# Nanobody variants against a Schizotequatrovirus head completion adaptor

Target, the head completion adaptor: MDIGTLTALCERAALLSVHLPVEKRDRCLSMIDVLLANSYWPDLKIGGWLEHIITVCIENGITTIDAEREFSRPIKHAYYRSIGLEPPVTIDLSRAP

Starting nanobody (VHH): EVQLVESGGGLVQPGGSLRLSCAASGRSISTYNMAWYRQAPGKGRELVAGITISGFTTYADSVKGRFTISRDNAKNTLYLQMNSLRPEDTAVYYCVAAEPRNLGSLLGGTGAAGYWGQGTLVTVSS

Predicted complex (target, then binder):
């Protein structure tokens, strides 16, 4: 993933993660630093980690109308463009189980 | 590399205001994620506010709406505007700077990979 795109996504994920309960906060912030050290990972792997962090945030009441715009859509766009395809229509990540 | 010196602490009454400054030298603050931490007597250090290289900010729930973090890259200075101060805000306040790859440890409260100032004491008491 382009380092500028990765950095921007990690900043947004970190700003959400700081509001998590301490144990979950520390895990998610640790994952963010691993991502920042590994920009050469496949976009799908990076995207999976970011989606996990966002899901943990949503499950703990840290929800925004911006989750799809800020995380899901940019991650999907980066993946589909990396394999030469157009991104599909919007997927709603704010859905609770 | 980067050296940080906090100032602006002091004794203030509840409901009062203070502005903390963190003067940086050696390197430009524009290349760091930065934060204010505080440590009350007998307690651990806690994140008060953070500002990313891109300028996004975050605040601990206990200070949101009362405190404002900002930076002035031209003056190489980080600020914390503290309004509506309460006795529980009494602590030593630290300025912390972290390289881009240490964003999570900066915001996660360890700050182990960050550069720390010496701290400035804020006392909120009648």
């Amino acid at each position: 993933m382009d380092i500028g795109t990765l950095t921007a996504l990690c900043e947004r994920a970190a700003l959400l993660s700081v509001h998590l309960p301490v144990e979950k906060r520390d895990r998610c912030l640790s994952m963010i630093d691993v991502l920042l050290a590994n920009s050469y990972w496949p976009d799908l792997k990076i995207g999976g980690w970011l989606e996990h962090i966002i899901t943990v945030c949503i499950e703990n009441g840290i929800t925004t109308i911006d989750a799809e715009r800020e995380f899901s859509r940019p991650i999907k766009h980066a993946y589909y463009r990396s394999i030469g395809l157009e991104p599909p229509v919007t997927i709603d990540l704010s859905r609770a189980p | 590399e980067v050296q940080l010196v906090e100032s602006g602490g002091g004794l203030v009454q509840p409901g009062g205001s203070l502005r903390l400054s963190c003067a940086a030298s050696g390197r430009s603050i524009s290349t760091y994620n930065m934060a204010w931490y505080r440590q009350a007597p007998g307690k651990g250090r806690e994140l008060v506010a953070g500002i990313t290289i891109s300028g996004f900010t975050t605040y601990a729930d206990s200070v949101k709406g009362r405190f404002t973090i900002s930076r002035d890259n031209a003056k190489n200075t980080l600020y914390l505007q503290m309004n509506s101060l309460r006795p529980e805000d009494t602590a030593v306040y630290y300025c912390v700077a972290a390289e881009p790859r240490n964003l999570g440890s900066l915001l996660g409260g360890t700050g182990a990979a960050g550069y720390w100032g010496q701290g400035t004491l804020v006392t909120v008491s009648s």

The site lay on the target's helices. Nanobody CDR2 met target Glu11, Leu15 and Val18, while CDR3 covered target Ala14 and Val18 and hydrogen-bonded through its backbone to Arg25 and Asp33.

All structures and binding effects here were predicted by computation, not measured. Every substitution was made in the nanobody's parent sequence, meaning the best design at that point. Numbering is sequential along each chain, rather than by an antibody scheme.

## 1. Leucine 107 to asparagine

Leu107 in CDR3 rested against target Ala14 and Val18. With asparagine there, the binder was predicted to bind far less avidly than the parent sequence. No reliable binding pose emerged, probably because a polar amide suited this hydrophobic patch poorly.

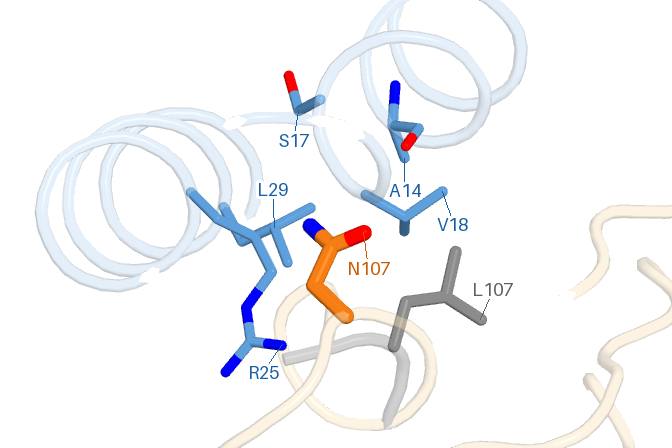
Leucine 107 to asparagine laid onto the parent's pose, with the old side chain gray, the new orange, and target Ala14, Val18 and Leu29 blue. Dashes in these pictures mark polar contacts in a single prediction; the text follows the consensus of the predictions, so the two can differ.

## 2. Tyrosine 32 to leucine

Tyr32 in CDR1 had no consistent target contact. The leucine variant outbound the parent sequence in the prediction and replaced it. Leu32 made no lasting contact either, but binder Thr52 gained packing against target Leu15, and binder Thr58 and Ser105 gained hydrogen bonds to target His19 and Asp33, respectively. The benefit may have been indirect, through loop positioning.

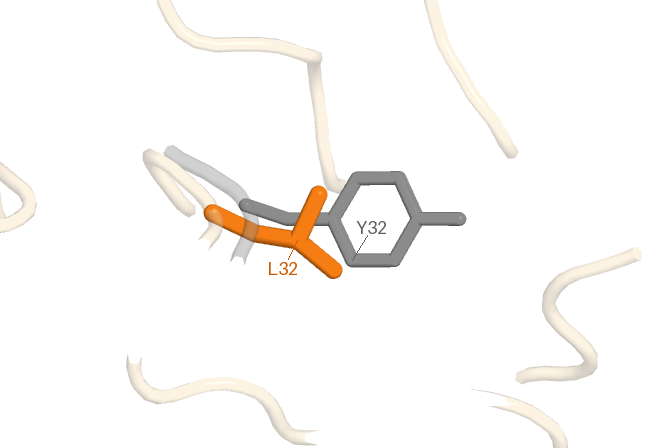
Tyrosine 32 to leucine, with no target residue near enough to draw.

## 3. Serine 54 to glycine

Ser54 in CDR2 hydrogen-bonded to target Glu11. The computed verdict on glycine was a loss. Gly54 bonded to Glu11 through its backbone, and binder Phe56 lost contact with target Arg12. Removing the hydroxyl probably deprived the carboxylate of a useful donor.

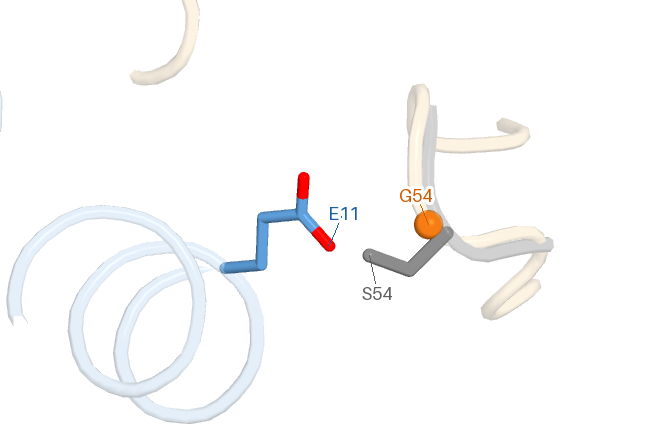
Serine 54 to glycine beside target Glu11.

## 4. Asparagine 33 to phenylalanine

Asn33 in CDR1 only grazed target Glu11. Against the parent sequence, phenylalanine lost heavily on predicted binding. The nanobody could not be placed with confidence, suggesting little room for an aromatic ring here.

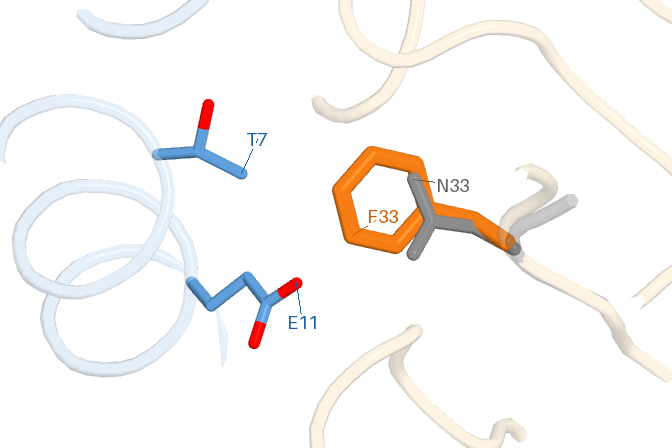
Asparagine 33 to phenylalanine near target Thr7 and Glu11.

## 5. Leucine 107 to arginine

In the parent sequence, Leu107 touched target Ala14, Val18 and Leu29. When it came to arginine, modelled binding got much worse. No convincing complex formed, plausibly because burying a long, charged side chain among nonpolar residues was costly.

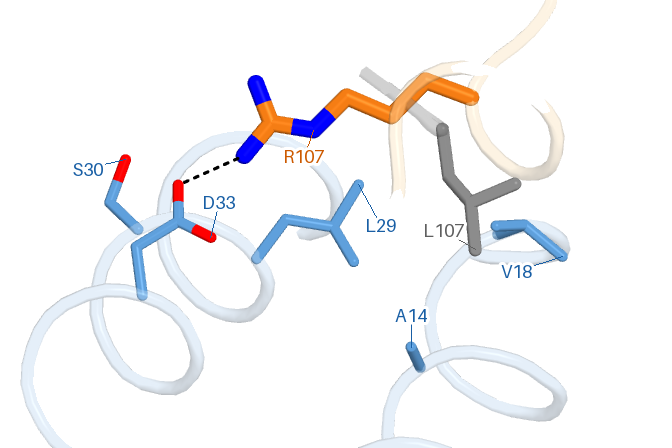
Leucine 107 to arginine with target Ala14, Val18, Leu29 and Asp33.

## 6. Threonine 58 to glutamate

Thr58 in CDR2 lay against target Leu15 and Val18 and hydrogen-bonded to His19. With glutamate substituted, recognition was expected to deteriorate. Glu58 kept the Leu15 contact and the hydrogen bond, but packed against His19 instead of Val18. Compact threonine probably fitted the nonpolar surface better.

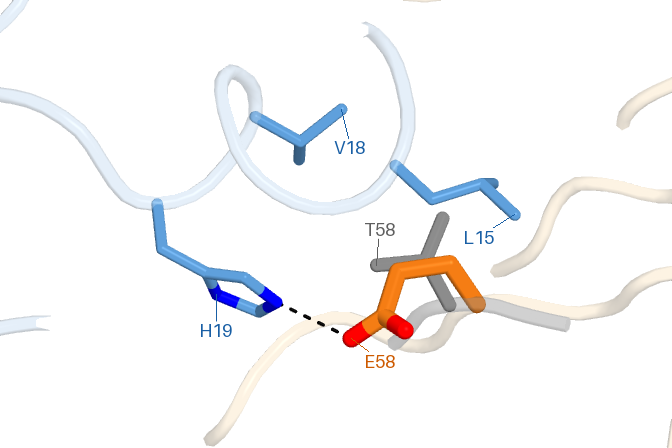
Threonine 58 to glutamate beside target Leu15, Val18 and His19.

## 7. Threonine 52 to glutamine

Thr52 in CDR2 hydrogen-bonded to target Glu11 and nestled against both Glu11 and Leu15. The glutamine variant was predicted to bind much less avidly than the parent sequence. Its pose was uncertain. Although glutamine can hydrogen-bond, it may have been too long for this space.

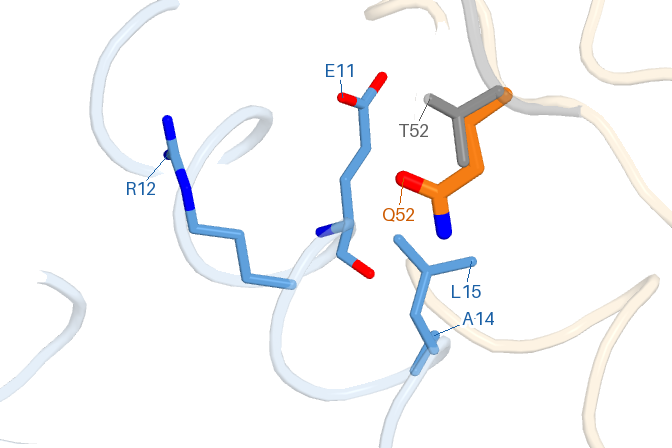
Threonine 52 to glutamine laid onto the parent's pose, near target Glu11, Arg12, Ala14 and Leu15.

## 8. Asparagine 33 to arginine

Asn33 had only marginal contact with target Glu11. The arginine variant badly underperformed the parent sequence in the prediction. Despite the nearby opposite charge, no dependable pose appeared. As with phenylalanine, bulk was the likely problem.

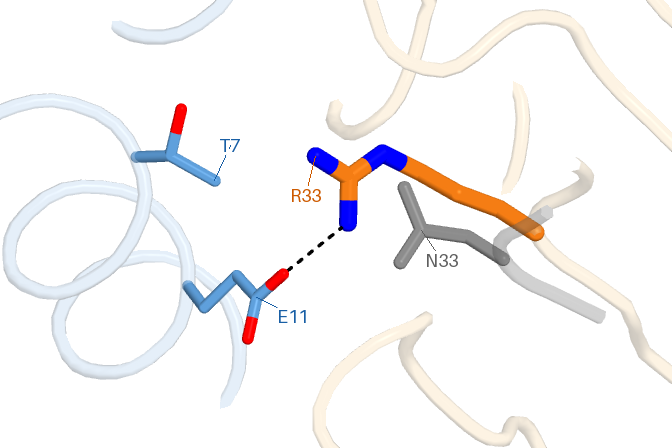
Asparagine 33 to arginine near target Thr7 and Glu11.

## 9. Threonine 52 to isoleucine

Thr52 combined packing against target Glu11 and Leu15 with a hydrogen bond to Glu11. For isoleucine, the predicted verdict was a loss. Ile52 preserved the packing but not the bond, and binder Phe56 lost contact with target Arg12. Together with the glutamine result, this suggested that both compact shape and a hydroxyl mattered.

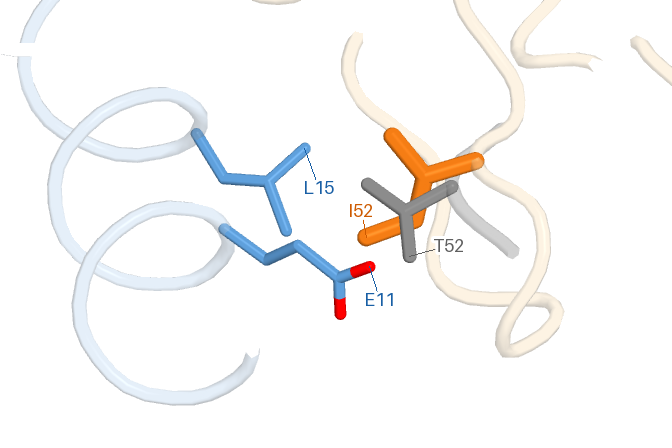
Threonine 52 to isoleucine beside target Glu11 and Leu15.

## 10. Glycine 108 to serine

Gly108 in CDR3 brushed target Arg25 and Leu29. Against the parent sequence, serine won on predicted binding and was carried forward. Ser108 packed against Leu29 and hydrogen-bonded through its backbone to Arg25. A small side chain may have steadied the loop without crowding it.

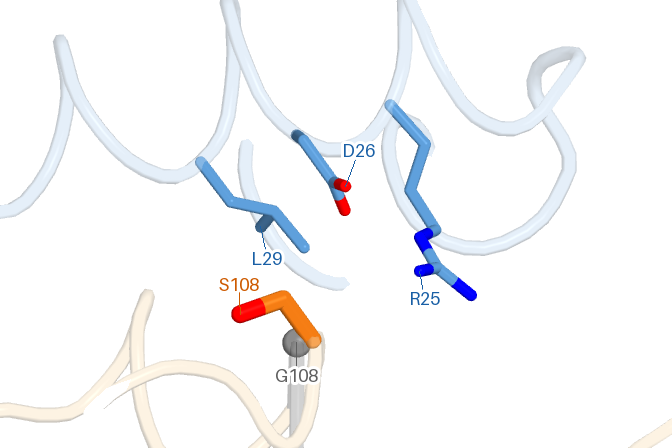
Glycine 108 to serine near target Arg25, Asp26 and Leu29.

## 11. Serine 105 to arginine

Ser105 in CDR3 hydrogen-bonded to target Asp33 through both backbone and side chain. With arginine, modelled binding stayed about where it was, and the parent sequence was retained. Arg105 kept the backbone bond and formed a salt bridge with Asp33, apparently an even trade for the hydroxyl's bond.

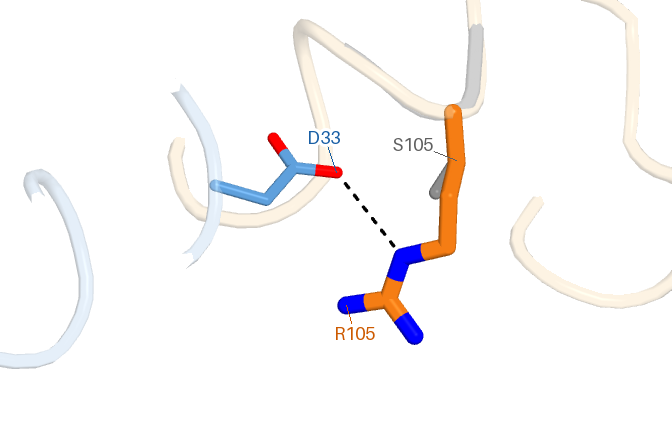
Serine 105 to arginine beside target Asp33.

## 12. Proline 100 to phenylalanine

Pro100 in CDR3 scarcely reached target Leu36. With phenylalanine substituted, recognition was expected to continue essentially unaltered, so proline stayed. Phe100 met target Ile3, and the backbone of binder Ile53 bonded to target Glu11. However, binder Leu47 and Thr52 lost packing against target Val18 and Leu15, respectively, perhaps cancelling those gains.

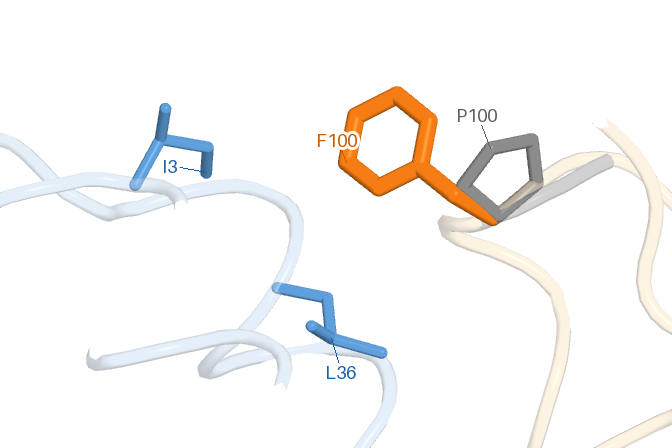
Proline 100 to phenylalanine with target Ile3 and Leu36.

## 13. Glycine 104 to phenylalanine

The backbone of Gly104 in CDR3 hydrogen-bonded to target Asp33. The phenylalanine variant was predicted to bind far less avidly than the parent sequence. It found no well-defined placement. The ring probably obstructed the backbone's close approach, or the loop needed glycine's conformational freedom.

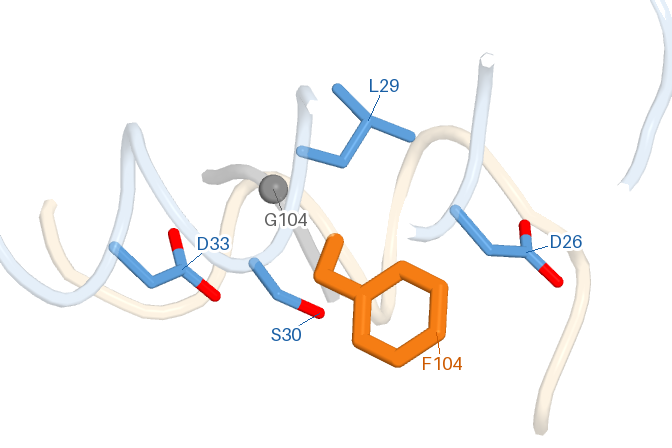
Glycine 104 to phenylalanine near target Asp26, Leu29, Ser30 and Asp33.

## 14. Threonine 58 to glutamine

Thr58 contacted target Leu15, Val18 and His19. In the prediction, the glutamine variant underperformed the parent sequence by a wide margin. Gln58 kept only Val18. Binder Leu103 gained target Leu36, but binder Leu47 and Thr52 lost packing, and Ser105 lost its side-chain bond to target Asp33. As with glutamate, a longer side chain seemed to fit poorly.

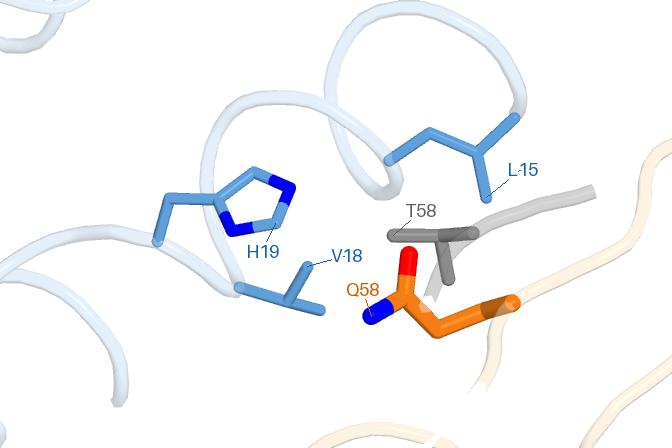
Threonine 58 to glutamine beside target Leu15, Val18 and His19.

## 15. Leucine 107 to isoleucine

Leu107 sat among target Ala14, Val18 and Leu29. The computed verdict on isoleucine was a large loss. Ile107 no longer reached Ala14, binder Leu47 and Thr58 lost target Val18, and binder Thr52 lost target Leu15. Hydrophobicity alone appeared insufficient: branching nearer the backbone probably disturbed the surrounding fit.

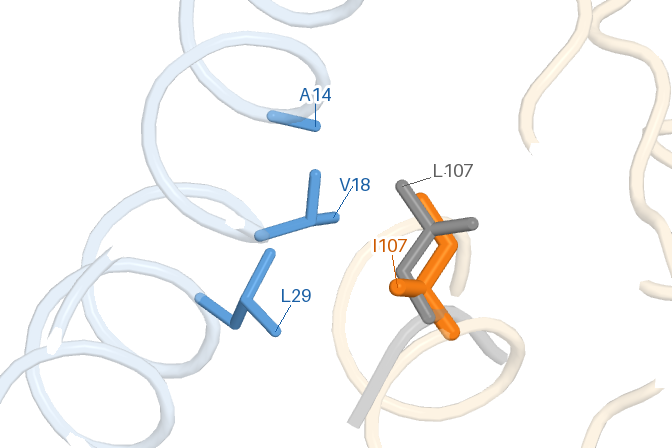
Leucine 107 to isoleucine among target Ala14, Val18 and Leu29.

## 16. Serine 54 to glycine, alongside Ser108

Ser54 now hydrogen-bonded to target Glu11 through both backbone and hydroxyl. Against this parent sequence, glycine lost on predicted binding. Only the backbone bond remained, and binder Leu47 lost contact with target Val18. The repeated result supported a role for the hydroxyl.

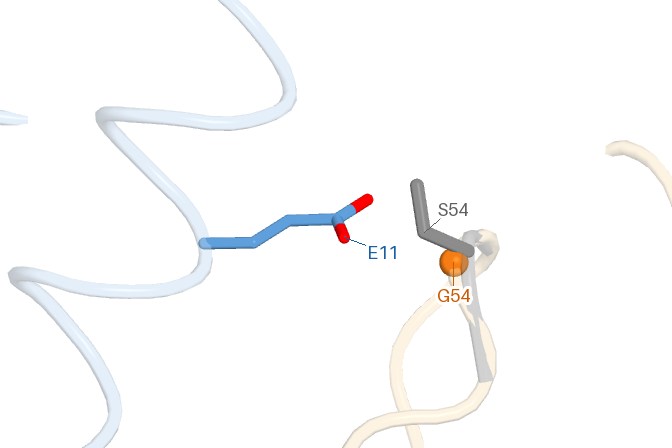
Serine 54 to glycine next to target Glu11.

## 17. Glycine 109 to serine

Gly109 in CDR3 made no persistent target contact. When it came to serine, modelled binding got better, and this variant became the parent sequence. Ser109 hydrogen-bonded to target Asp26 through backbone and side chain. Binder Leu107 gained a backbone bond to target Arg25, while binder Ser108 lost packing against target Leu29. The added polar anchoring probably outweighed that loss.

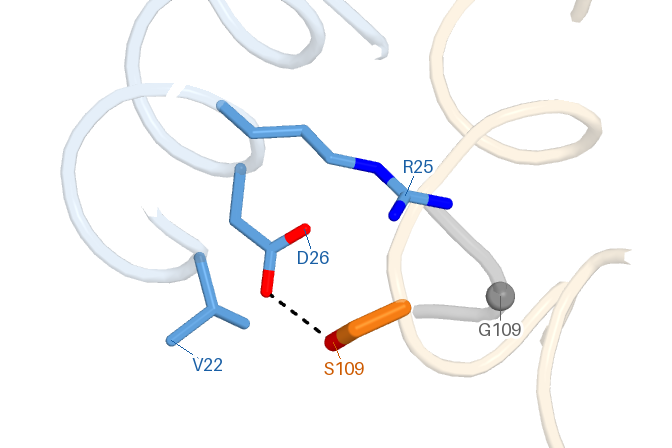
Glycine 109 to serine, with the old binder laid onto the new pose, near target Val22, Arg25 and Asp26.

## 18. Serine 108 to tyrosine

Ser108 held target Arg25 through a backbone hydrogen bond. With tyrosine substituted, recognition was expected to deteriorate sharply. Tyr108 instead lay against target Asp26, Leu29 and Ser30. Binder Leu107 lost target Ala14 and Arg25, and binder Ser109 lost its backbone bond to Asp26, suggesting that the ring displaced the loop.

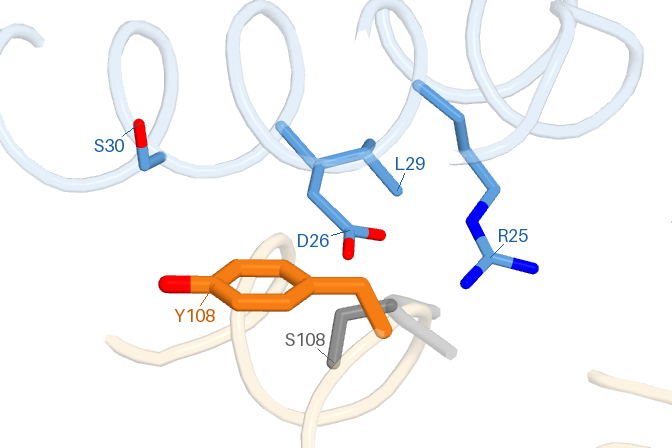
Serine 108 to tyrosine with target Arg25, Asp26, Leu29 and Ser30.

## The best design and what the target favored

The best design combined tyrosine 32 to leucine, glycine 108 to serine and glycine 109 to serine. It ranked far above the start in predicted binding, with a confidently modelled interface.

Final sequence: EVQLVESGGGLVQPGGSLRLSCAASGRSISTLNMAWYRQAPGKGRELVAGITISGFTTYADSVKGRFTISRDNAKNTLYLQMNSLRPEDTAVYYCVAAEPRNLGSLLSSTGAAGYWGQGTLVTVSS

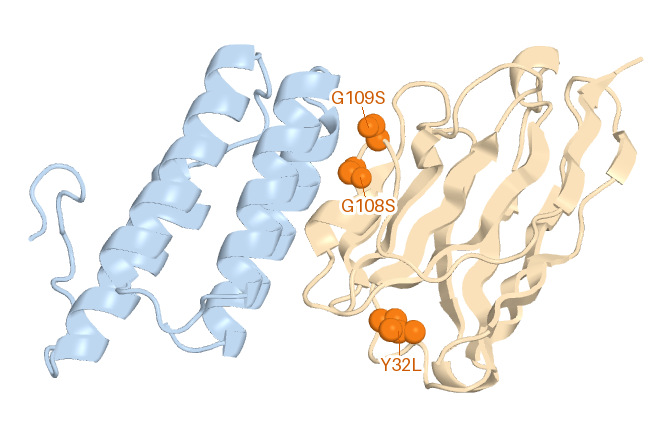
The final complex, with the target pale blue, the binder pale orange and side chains differing from the start as orange spheres.

The predictions favored a closely fitted hydrophobic center. Binder Leu107 covered target Ala14, Val18 and Leu29, and even isoleucine could not replace it. Binder Phe56, Thr58 and framework Leu47 completed the packing over target Leu15 and Val18.

Around that center, they favored small hydroxyl side chains facing carboxylates: binder Thr52 and Ser54 at target Glu11, and binder Ser109 at target Asp26. The CDR3 backbone held target Asp33 through residues 103 to 105, and target Arg25 through 107 and 108, with glycine preferred at 104 and serine at 108. Leucine was preferred to tyrosine at binder position 32, without steady contact.

Arginine at binder position 105 and phenylalanine at 100 were tolerated without clear benefit. The predictions disfavored bulk at 33, 104 and 108, longer polar side chains at 52 and 58, polar or charged residues at 107, and removal of the hydroxyl at 52 or 54.